An RNA-binding S4 domain-containing protein from bacteria posed an awkward problem in molecular recognition. The site examined here combined part of a helix and adjacent strands with loops rich in glycine, so it offered a nanobody few large side chains to grip, and its hydrophobic residues were interspersed with polar and charged ones.

Target sequence: MTMQFEVRGEYIQLDQLLKASGLVGSGGEAHALVEQGGVAVDGVCETRKRAKLRPGQRVRLGGEEVVLVAAGAQGR

Starting nanobody (VHH) sequence: EVQLVESGGGLVQPGRSLTLSCAASGFTVLAYTMGWYRQAPGKQRELVAAIAFRRIEYADSVKGRFTISRDNAKNSIYLQMNSLRPEDTALYYCAAKAFVRPEEYWGQGTQVTVSS

Folding the sequences together gives this model.
Amino acid sequence: MTMQFEVRGEYIQLDQLLKASGLVGSGGEAHALVEQGGVAVDGVCETRKRAKLRPGQRVRLGGEEVVLVAAGAQGR
Amino acid sequence: EVQLVESGGGLVQPGRSLTLSCAASGFTVLAYTMGWYRQAPGKQRELVAAIAFRRIEYADSVKGRFTISRDNAKNSIYLQMNSLRPEDTALYYCAAKAFVRPEEYWGQGTQVTVSS
Repeated sequence: MTMQFEVRGEYIQLDQLLKASGLVGSGGEAHALVEQGGVAVDGVCETRKRAKLRPGQRVRLGGEEVVLVAAGAQGR
Repeated sequence: EVQLVESGGGLVQPGRSLTLSCAASGFTVLAYTMGWYRQAPGKQRELVAAIAFRRIEYADSVKGRFTISRDNAKNSIYLQMNSLRPEDTALYYCAAKAFVRPEEYWGQGTQVTVSS
């Protein structure tokens, strides 16, 4: 399953992404998931909970994938 | 130290139900593919059910009868086995497989015997 997530600024921290995308219910879950090596960014295991992620990157966990996209379609 | 401790096996009559439990320590079940496998005498070990984050898979032979679940607060997974048949007789193992690393952990197994 692949979903897209719009990054409003230059980047989003990995733990913030997991929480804001609804993939985890809490910051504690995000930290445990990342620290246990359950998350890959661009095919590489990422254990830094505050890693900066930018549009174009792909985050994978447990058969889920999140593609980061720029917030470009904001009207007006 | 990583541990997987299965429980809930036993001898039951056909058509009855059992619930298997697997308590994990040393890692968080949310970060792993957690699964139930079974091995009958003379047969290869086969996947019964797996849960990876939000995705659940079942072997075709148990779909509609078995349900896997995860309780993150208790760091445990469960297998609800309904409508048991003699062919479900096997040693049932809990296993944990890391998402991106080649880590695998296995429990000791719990015996399920379905017989009249």

All structures and effects on binding were computed, and they remain estimates until tested in the laboratory. Residues were numbered sequentially along each chain rather than by an antibody scheme. Every mutation was made in the nanobody, and each design was compared with the parent sequence, meaning the best obtained up to that point. The starting nanobody had no reliably modelled binding mode.

Phe53Lys, in CDR2, underperformed the starting sequence in silico and was discarded. It replaced an aromatic ring with a flexible, positively charged chain, but neither version could be placed on the target with confidence, so no contact explained the difference.

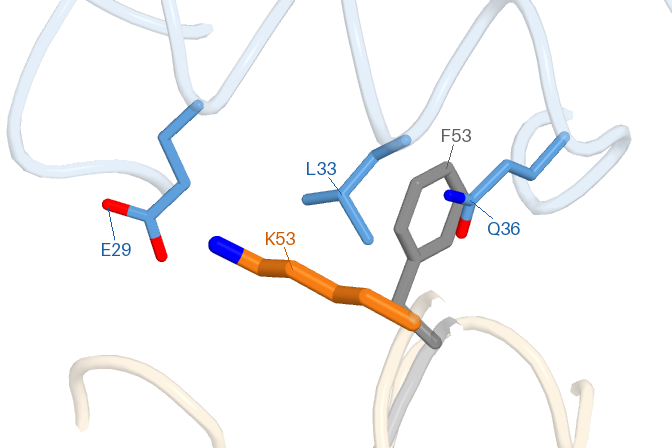
Phe53Lys, with the old binder laid onto the new pose, showing the old side chain in gray, the new one in orange and target Glu29, Leu33 and Gln36 in blue. Throughout, dashed lines are the polar contacts of just the one model drawn; only those that persist from model to model count as bonds in the text.

Ala31Asp, in CDR1, also gave a poorer predicted binder and was dropped. A carboxylate costs more to bury than a methyl group, although the binding mode remained too uncertain to establish that as the cause.

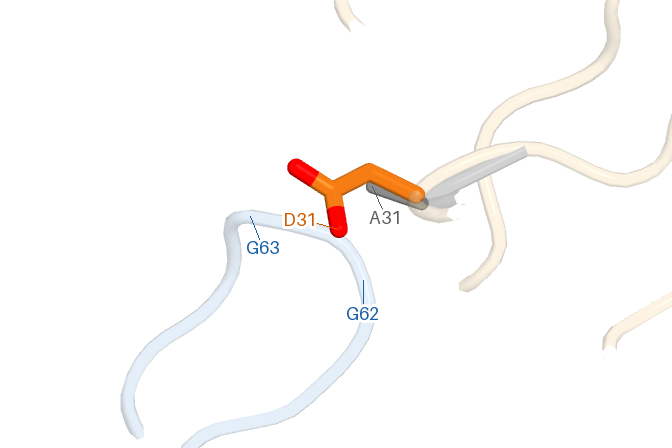
Ala31Asp with target Gly62 and Gly63, the old binder overlaid on the new pose.

Val100Tyr, in CDR3, was predicted to stabilize the complex and entered the parent sequence. A defined binding mode emerged, in which the tyrosine lay against target Gly38, Val39 and Ala40. A broad ring probably covered this run of small residues better than the short, branched valine could.

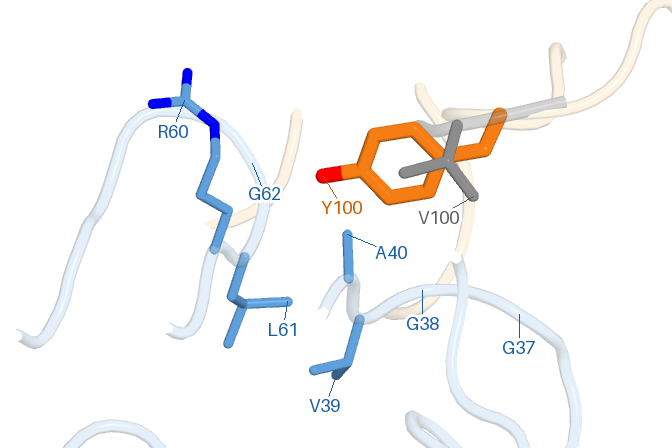
Val100Tyr with target Gly37 to Ala40 and Arg60 to Gly62.

Phe27Tyr, in CDR1, was predicted to be damaging and was not kept. Either ring only grazed target Gln36. Elsewhere, binder Tyr100 gained a hydrogen bond to the backbone of target Arg60, while binder Ala31 lost its packing against target Leu33, suggesting that the added hydroxyl shifted the interface unfavorably.

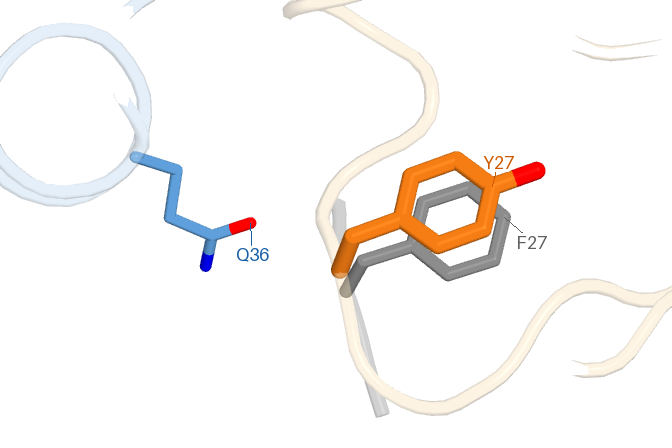
Phe27Tyr beside target Gln36.

The design combining Ala98Gly, Phe99Ile and Arg101Ile in CDR3 outperformed the parent sequence in silico and replaced it. Position 98 made no persistent contact before or after. Ile99 kept the phenylalanine's packing against target Gly38 but not Gly62, and Ile101 exchanged the arginine's hydrogen bond to the target Gln36 backbone for glancing contact with Gln36, Gly37 and Cys45. Binder Tyr100 gained a main-chain hydrogen bond with the backbone of target Gly37 and packing against Cys45, while binder Thr28 traded packing against target Gln36 for a hydrogen bond. The loop may have seated better, but no single mutation could be credited.

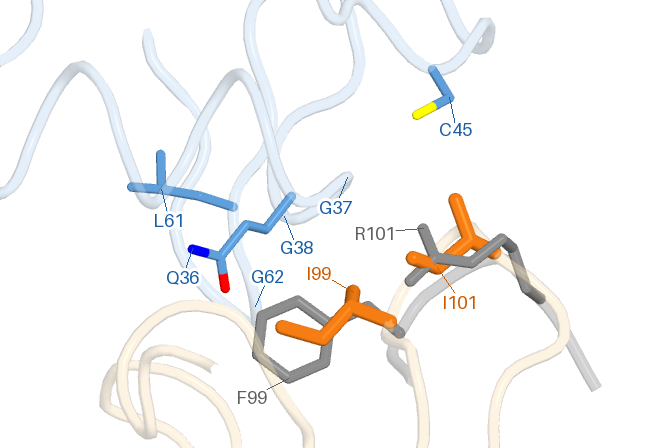
Phe99Ile and Arg101Ile with target Gln36 to Gly38, Cys45, Leu61 and Gly62.

Ala31Tyr yielded a much poorer predicted binder and was rejected. The CDR1 alanine had rested against Leu33 and Gln36 of the target helix, whereas the tyrosine design could not be positioned reliably. A space suited to a methyl group probably could not hold a phenol ring.

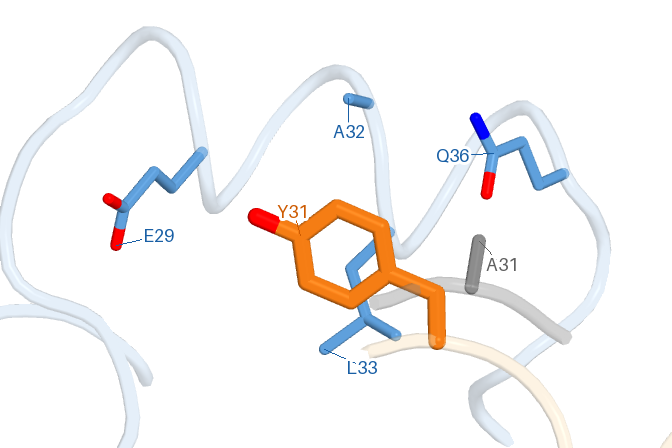
Ala31Tyr with target Glu29, Ala32, Leu33 and Gln36.

Tyr32Gln, in CDR1, was predicted to destabilize the complex severely, so tyrosine stayed. Both residues merely brushed target Gln36, and direct contacts did not explain the loss. The ring may instead have supported the nanobody's own loops.

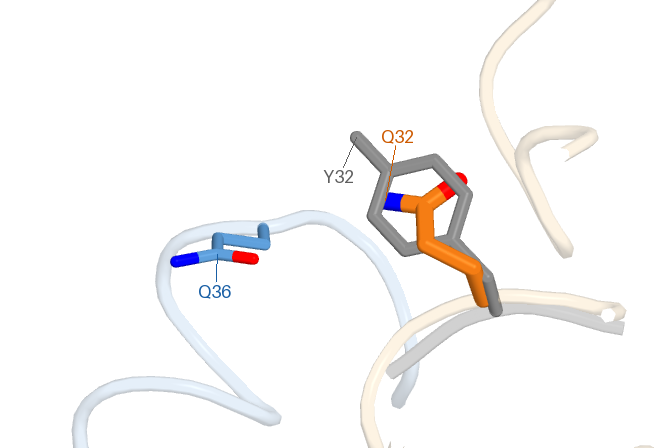
Tyr32Gln beside target Gln36.

Together, Thr28Ser, Arg54Tyr and Ile101Leu, one in each CDR, underperformed in silico and were set aside. Ser28 kept a backbone hydrogen bond to target Gln36 but lost the threonine's additional bond to it and its packing against target Ala32. Tyr54 only skimmed target Leu23, where arginine had packed while hydrogen bonding to the Gly22 backbone. Leu101 sat more firmly against target Gly37 and Cys45, apparently without offsetting these losses.

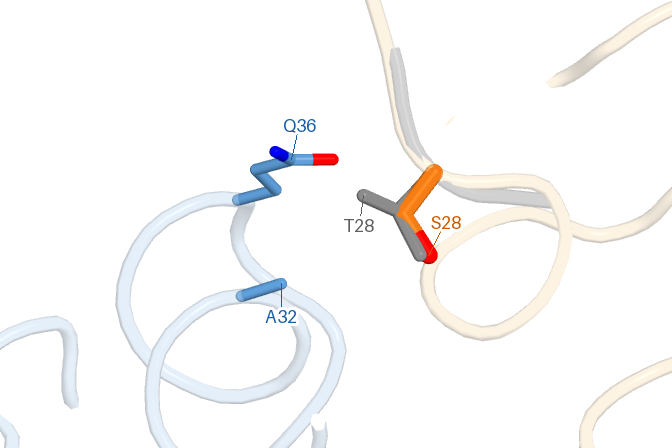
Thr28Ser with target Ala32 and Gln36.

Arg54His, in CDR2, was predicted to be damaging and was not adopted. The hydrogen bond to the target Gly22 backbone disappeared, and packing against Leu23 gave way to marginal contact with Leu23 and Glu64. Like tyrosine, histidine probably lacked the flexible reach that let arginine lie along the leucine while donating a bond to a backbone carbonyl.

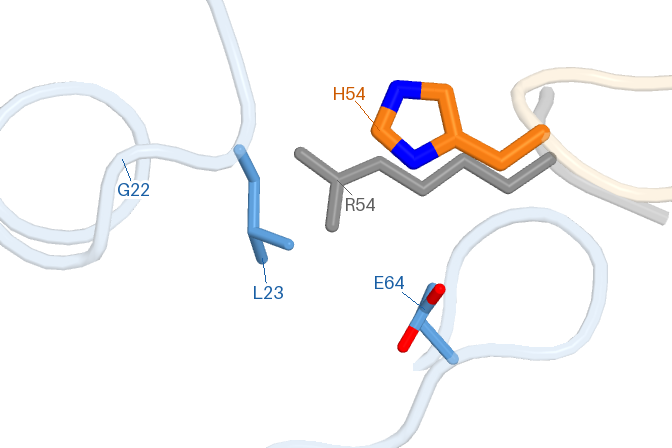
Arg54His with target Gly22, Leu23 and Glu64.

With Tyr100His, the nanobody was a poorer predicted binder, and the parent sequence stood. Histidine preserved the main-chain bond with target Gly37 and the packing against Gly38, Val39, Ala40 and Cys45, but no longer packed against Gly37. The smaller, more polar ring seemed to cover this patch less completely.

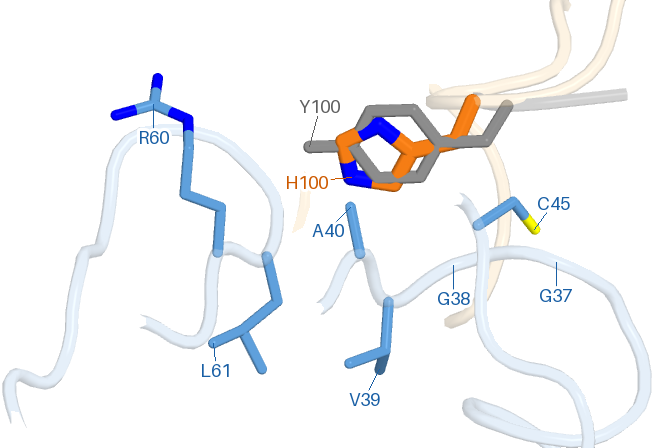
Tyr100His with target Gly37 to Ala40, Cys45, Arg60 and Leu61.

A design carrying Tyr32Phe, Phe53Tyr and Tyr100Asp underperformed markedly in silico and was discarded. No dependable binding mode remained. In the parent sequence, Tyr32 had grazed target Gln36, Phe53 had lain against target Leu23, Leu61 and Glu64, and Tyr100 had covered the target patch around Gly38. Placing a charge on that largely nonpolar patch was a plausible cause, though the mutations were not separated.

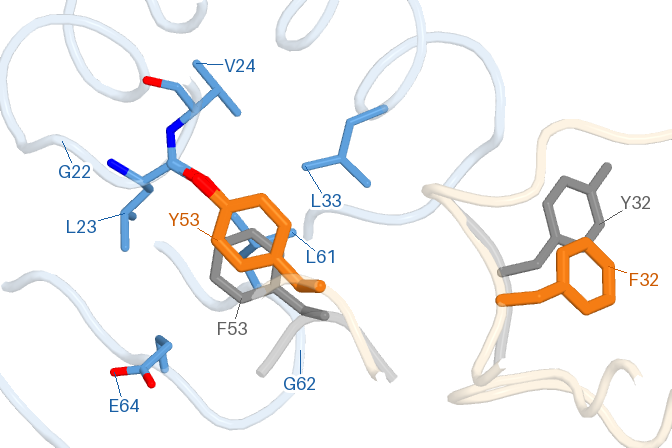
Phe53Tyr and Tyr32Phe with target residues including Leu23, Leu33, Leu61 and Glu64.

The combination of Thr28Ile, Tyr100Val and Ile101Arg was predicted to be highly damaging and was rejected. The complex could no longer be modelled with confidence. The design removed both the threonine hydroxyl near target Gln36 and the ring over target Gly37 to Ala40, and it restored a charge at the lightly engaged position 101. Any of these could have contributed.

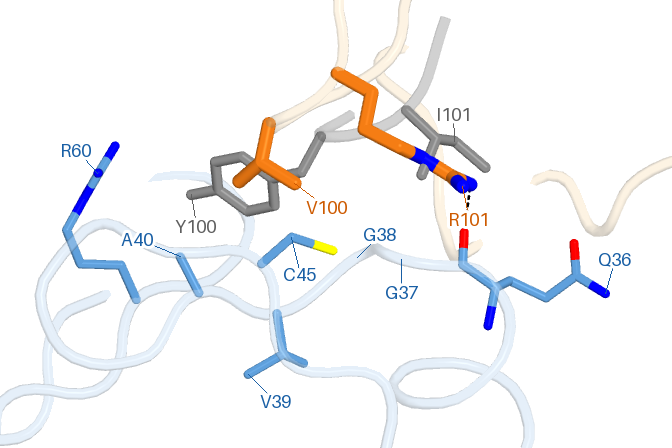
Tyr100Val and Ile101Arg with target Gln36 to Ala40, Cys45 and Arg60.

Phe53Ile was predicted to destabilize the complex and was not retained. Isoleucine still met target Leu61 but exchanged Leu23 and Glu64 for Leu33 and Gly62. New packing of binder Ala52 against target Gly62, and of binder Tyr100 against target Arg60, did not compensate. The ring's shape and reach therefore appeared to matter beyond hydrophobicity alone.

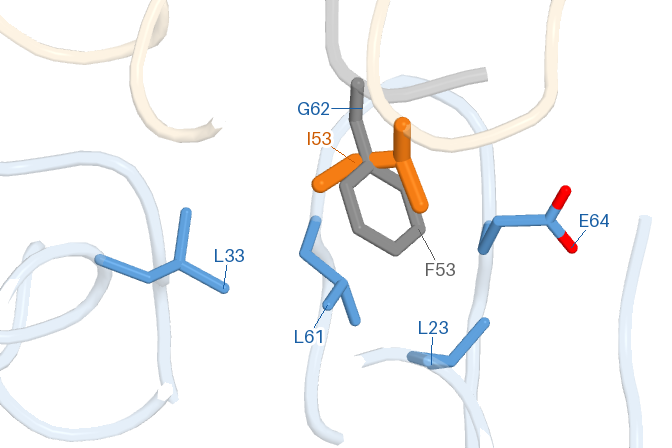
Phe53Ile with target Leu23, Leu33, Leu61, Gly62 and Glu64.

Ala52Val, in CDR2, produced a better predicted binder, which became the parent sequence. Valine, like alanine, made only faint contact with target Gly62. However, binder Arg55 now packed against target Gly63 and hydrogen bonded to its backbone, suggesting that the bulkier residue acted indirectly by adjusting the loop.

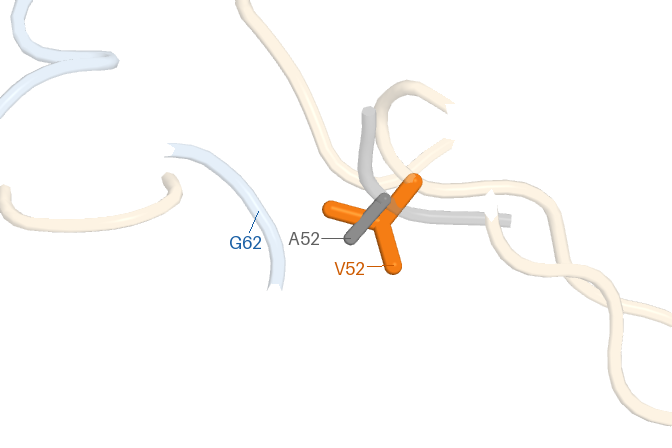
Ala52Val beside target Gly62.

On its own, Tyr100Val underperformed this parent sequence by a wide margin in silico and was dropped. Tyrosine had supplied a main-chain bond to target Gly37 and packing across Gly37 to Ala40 and Cys45. With valine the binding mode became uncertain, as in the starting nanobody, supporting the need for a large ring.

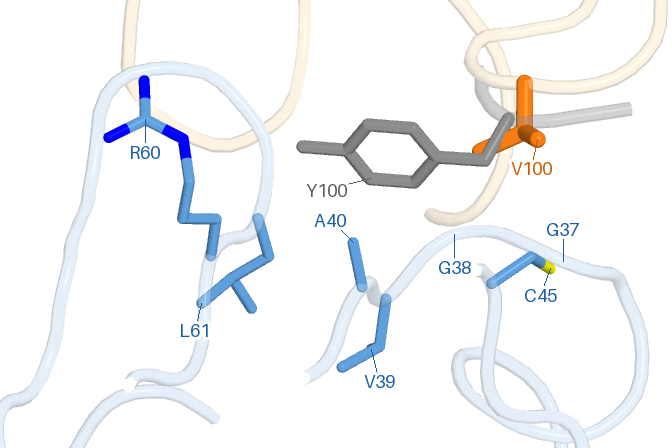
Tyr100Val with target Gly37 to Ala40, Cys45, Arg60 and Leu61.

Glu57Asp, Tyr100Val and Ile101Arg were jointly predicted to destabilize the complex strongly, and none was kept. Position 57 in CDR2 had no lasting target contact in either form. Val100 retained only the packing against target Cys45, and Arg101 lightly touched target Cys45 and Thr47. Binder Thr28 swapped a hydrogen bond to target Gln36 for packing, and binder Arg55 lost its bond to target Gly63, so the disturbance extended across all three CDRs.

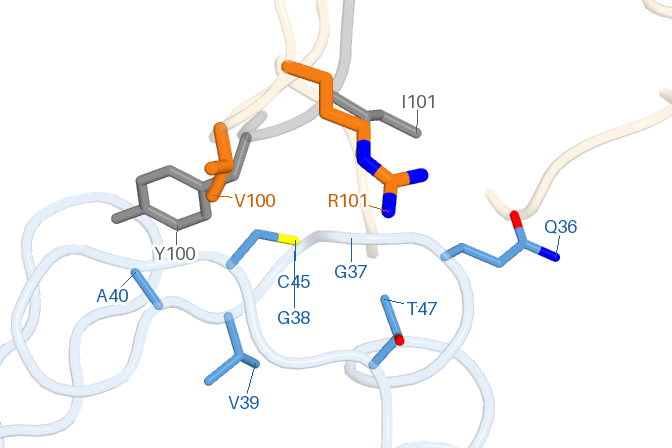
Tyr100Val and Ile101Arg with target Gln36 to Ala40, Cys45 and Thr47.

Introducing Phe27Thr, Leu30Arg and Tyr100His gave a far poorer predicted binder, leaving the parent sequence in place. The design had no well-defined position on the target. It replaced the ring near target Gln36, the leucine that had packed against target Glu29, and the CDR3 tyrosine. Tyr100His alone had been milder in an earlier parent sequence, which implicated the CDR1 mutations.

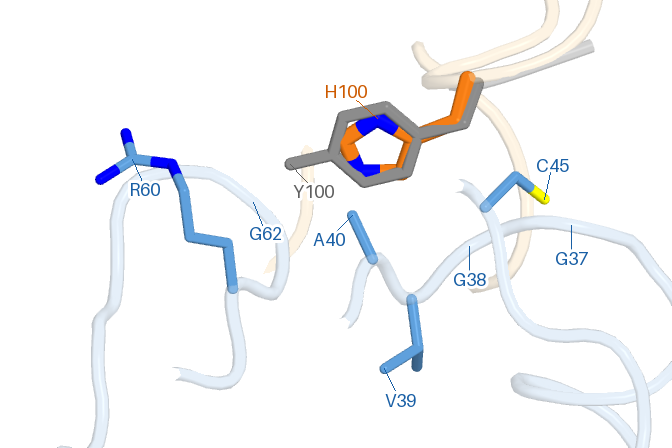
Tyr100His with target Gly37 to Ala40, Cys45, Arg60 and Gly62.

Tyr32Leu was predicted to be severely damaging and was discarded. Although the tyrosine had scarcely reached target Gln36, its replacement left no reliable binding mode. Neither polar glutamine nor aliphatic leucine could substitute, consistent with a structural role for the aromatic side chain.

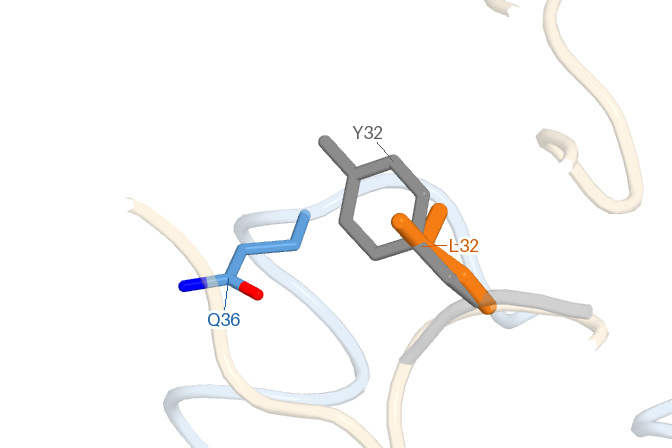
Tyr32Leu beside target Gln36.

Phe27Thr alone greatly underperformed in silico and was not carried forward. The phenylalanine's slight contact with target Gln36 did not explain why the binding mode became uncertain. This residue often packs into the body of a nanobody, and it may have braced CDR1 in a way that neither small threonine nor the more polar tyrosine reproduced.

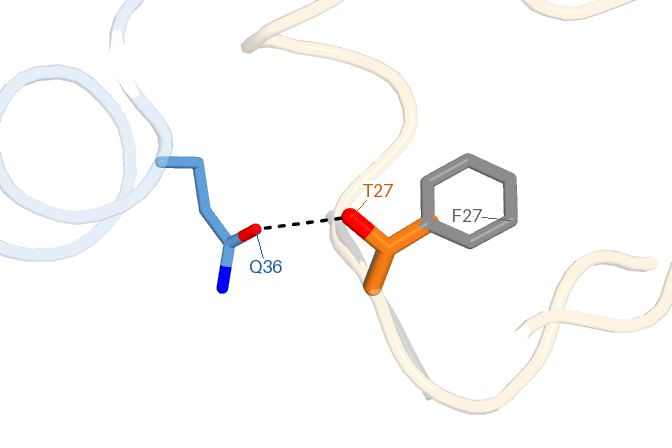
Phe27Thr beside target Gln36.

The best design overall carried Ala52Val, Ala98Gly, Phe99Ile, Val100Tyr and Arg101Ile. It was a far better predicted binder than the starting nanobody, although its interface was modelled with only moderate confidence.

Final sequence: EVQLVESGGGLVQPGRSLTLSCAASGFTVLAYTMGWYRQAPGKQRELVAAIVFRRIEYADSVKGRFTISRDNAKNSIYLQMNSLRPEDTALYYCAAKGIYIPEEYWGQGTQVTVSS

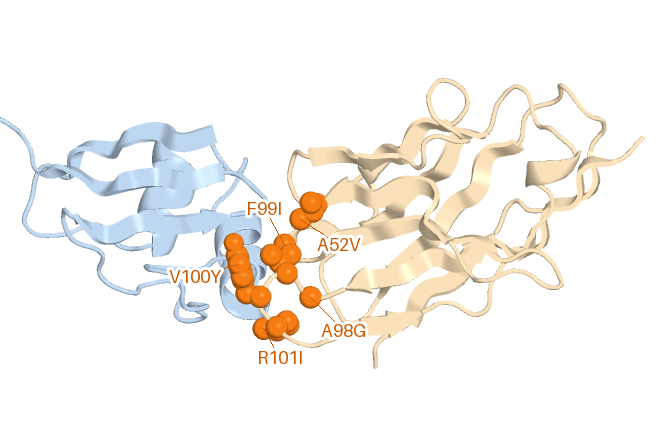
The final complex, with the target in pale blue, the binder in pale orange and side chains differing from the start as orange spheres.

Overall, the predictions favored a binder that covered the target's small residues and hydrogen bonded to its exposed backbone. In CDR3, this meant tyrosine at position 100, spread over target Gly37 to Ala40 and Cys45, with binder Ile99 against target Gly38. In CDR2, they favored an aromatic Phe53 against target Leu23, Leu61 and Glu64, a long hydrogen-bond donor, Arg54, reaching the backbone of target Gly22 and Leu23, and Val52, which accompanied bonding of binder Arg55 to target Gly63. Along the target helix, the preferred CDR1 placed a hydroxyl-bearing Thr28 at target Gln36, Leu30 at target Glu29 and a small Ala31 at target Leu33. The predictions disfavored smaller residues at binder position 100, bulk or negative charge at 31, isoleucine or lysine at 53 and histidine at 54. They also favored keeping binder Phe27 and Tyr32, even though both made little direct contact with the target.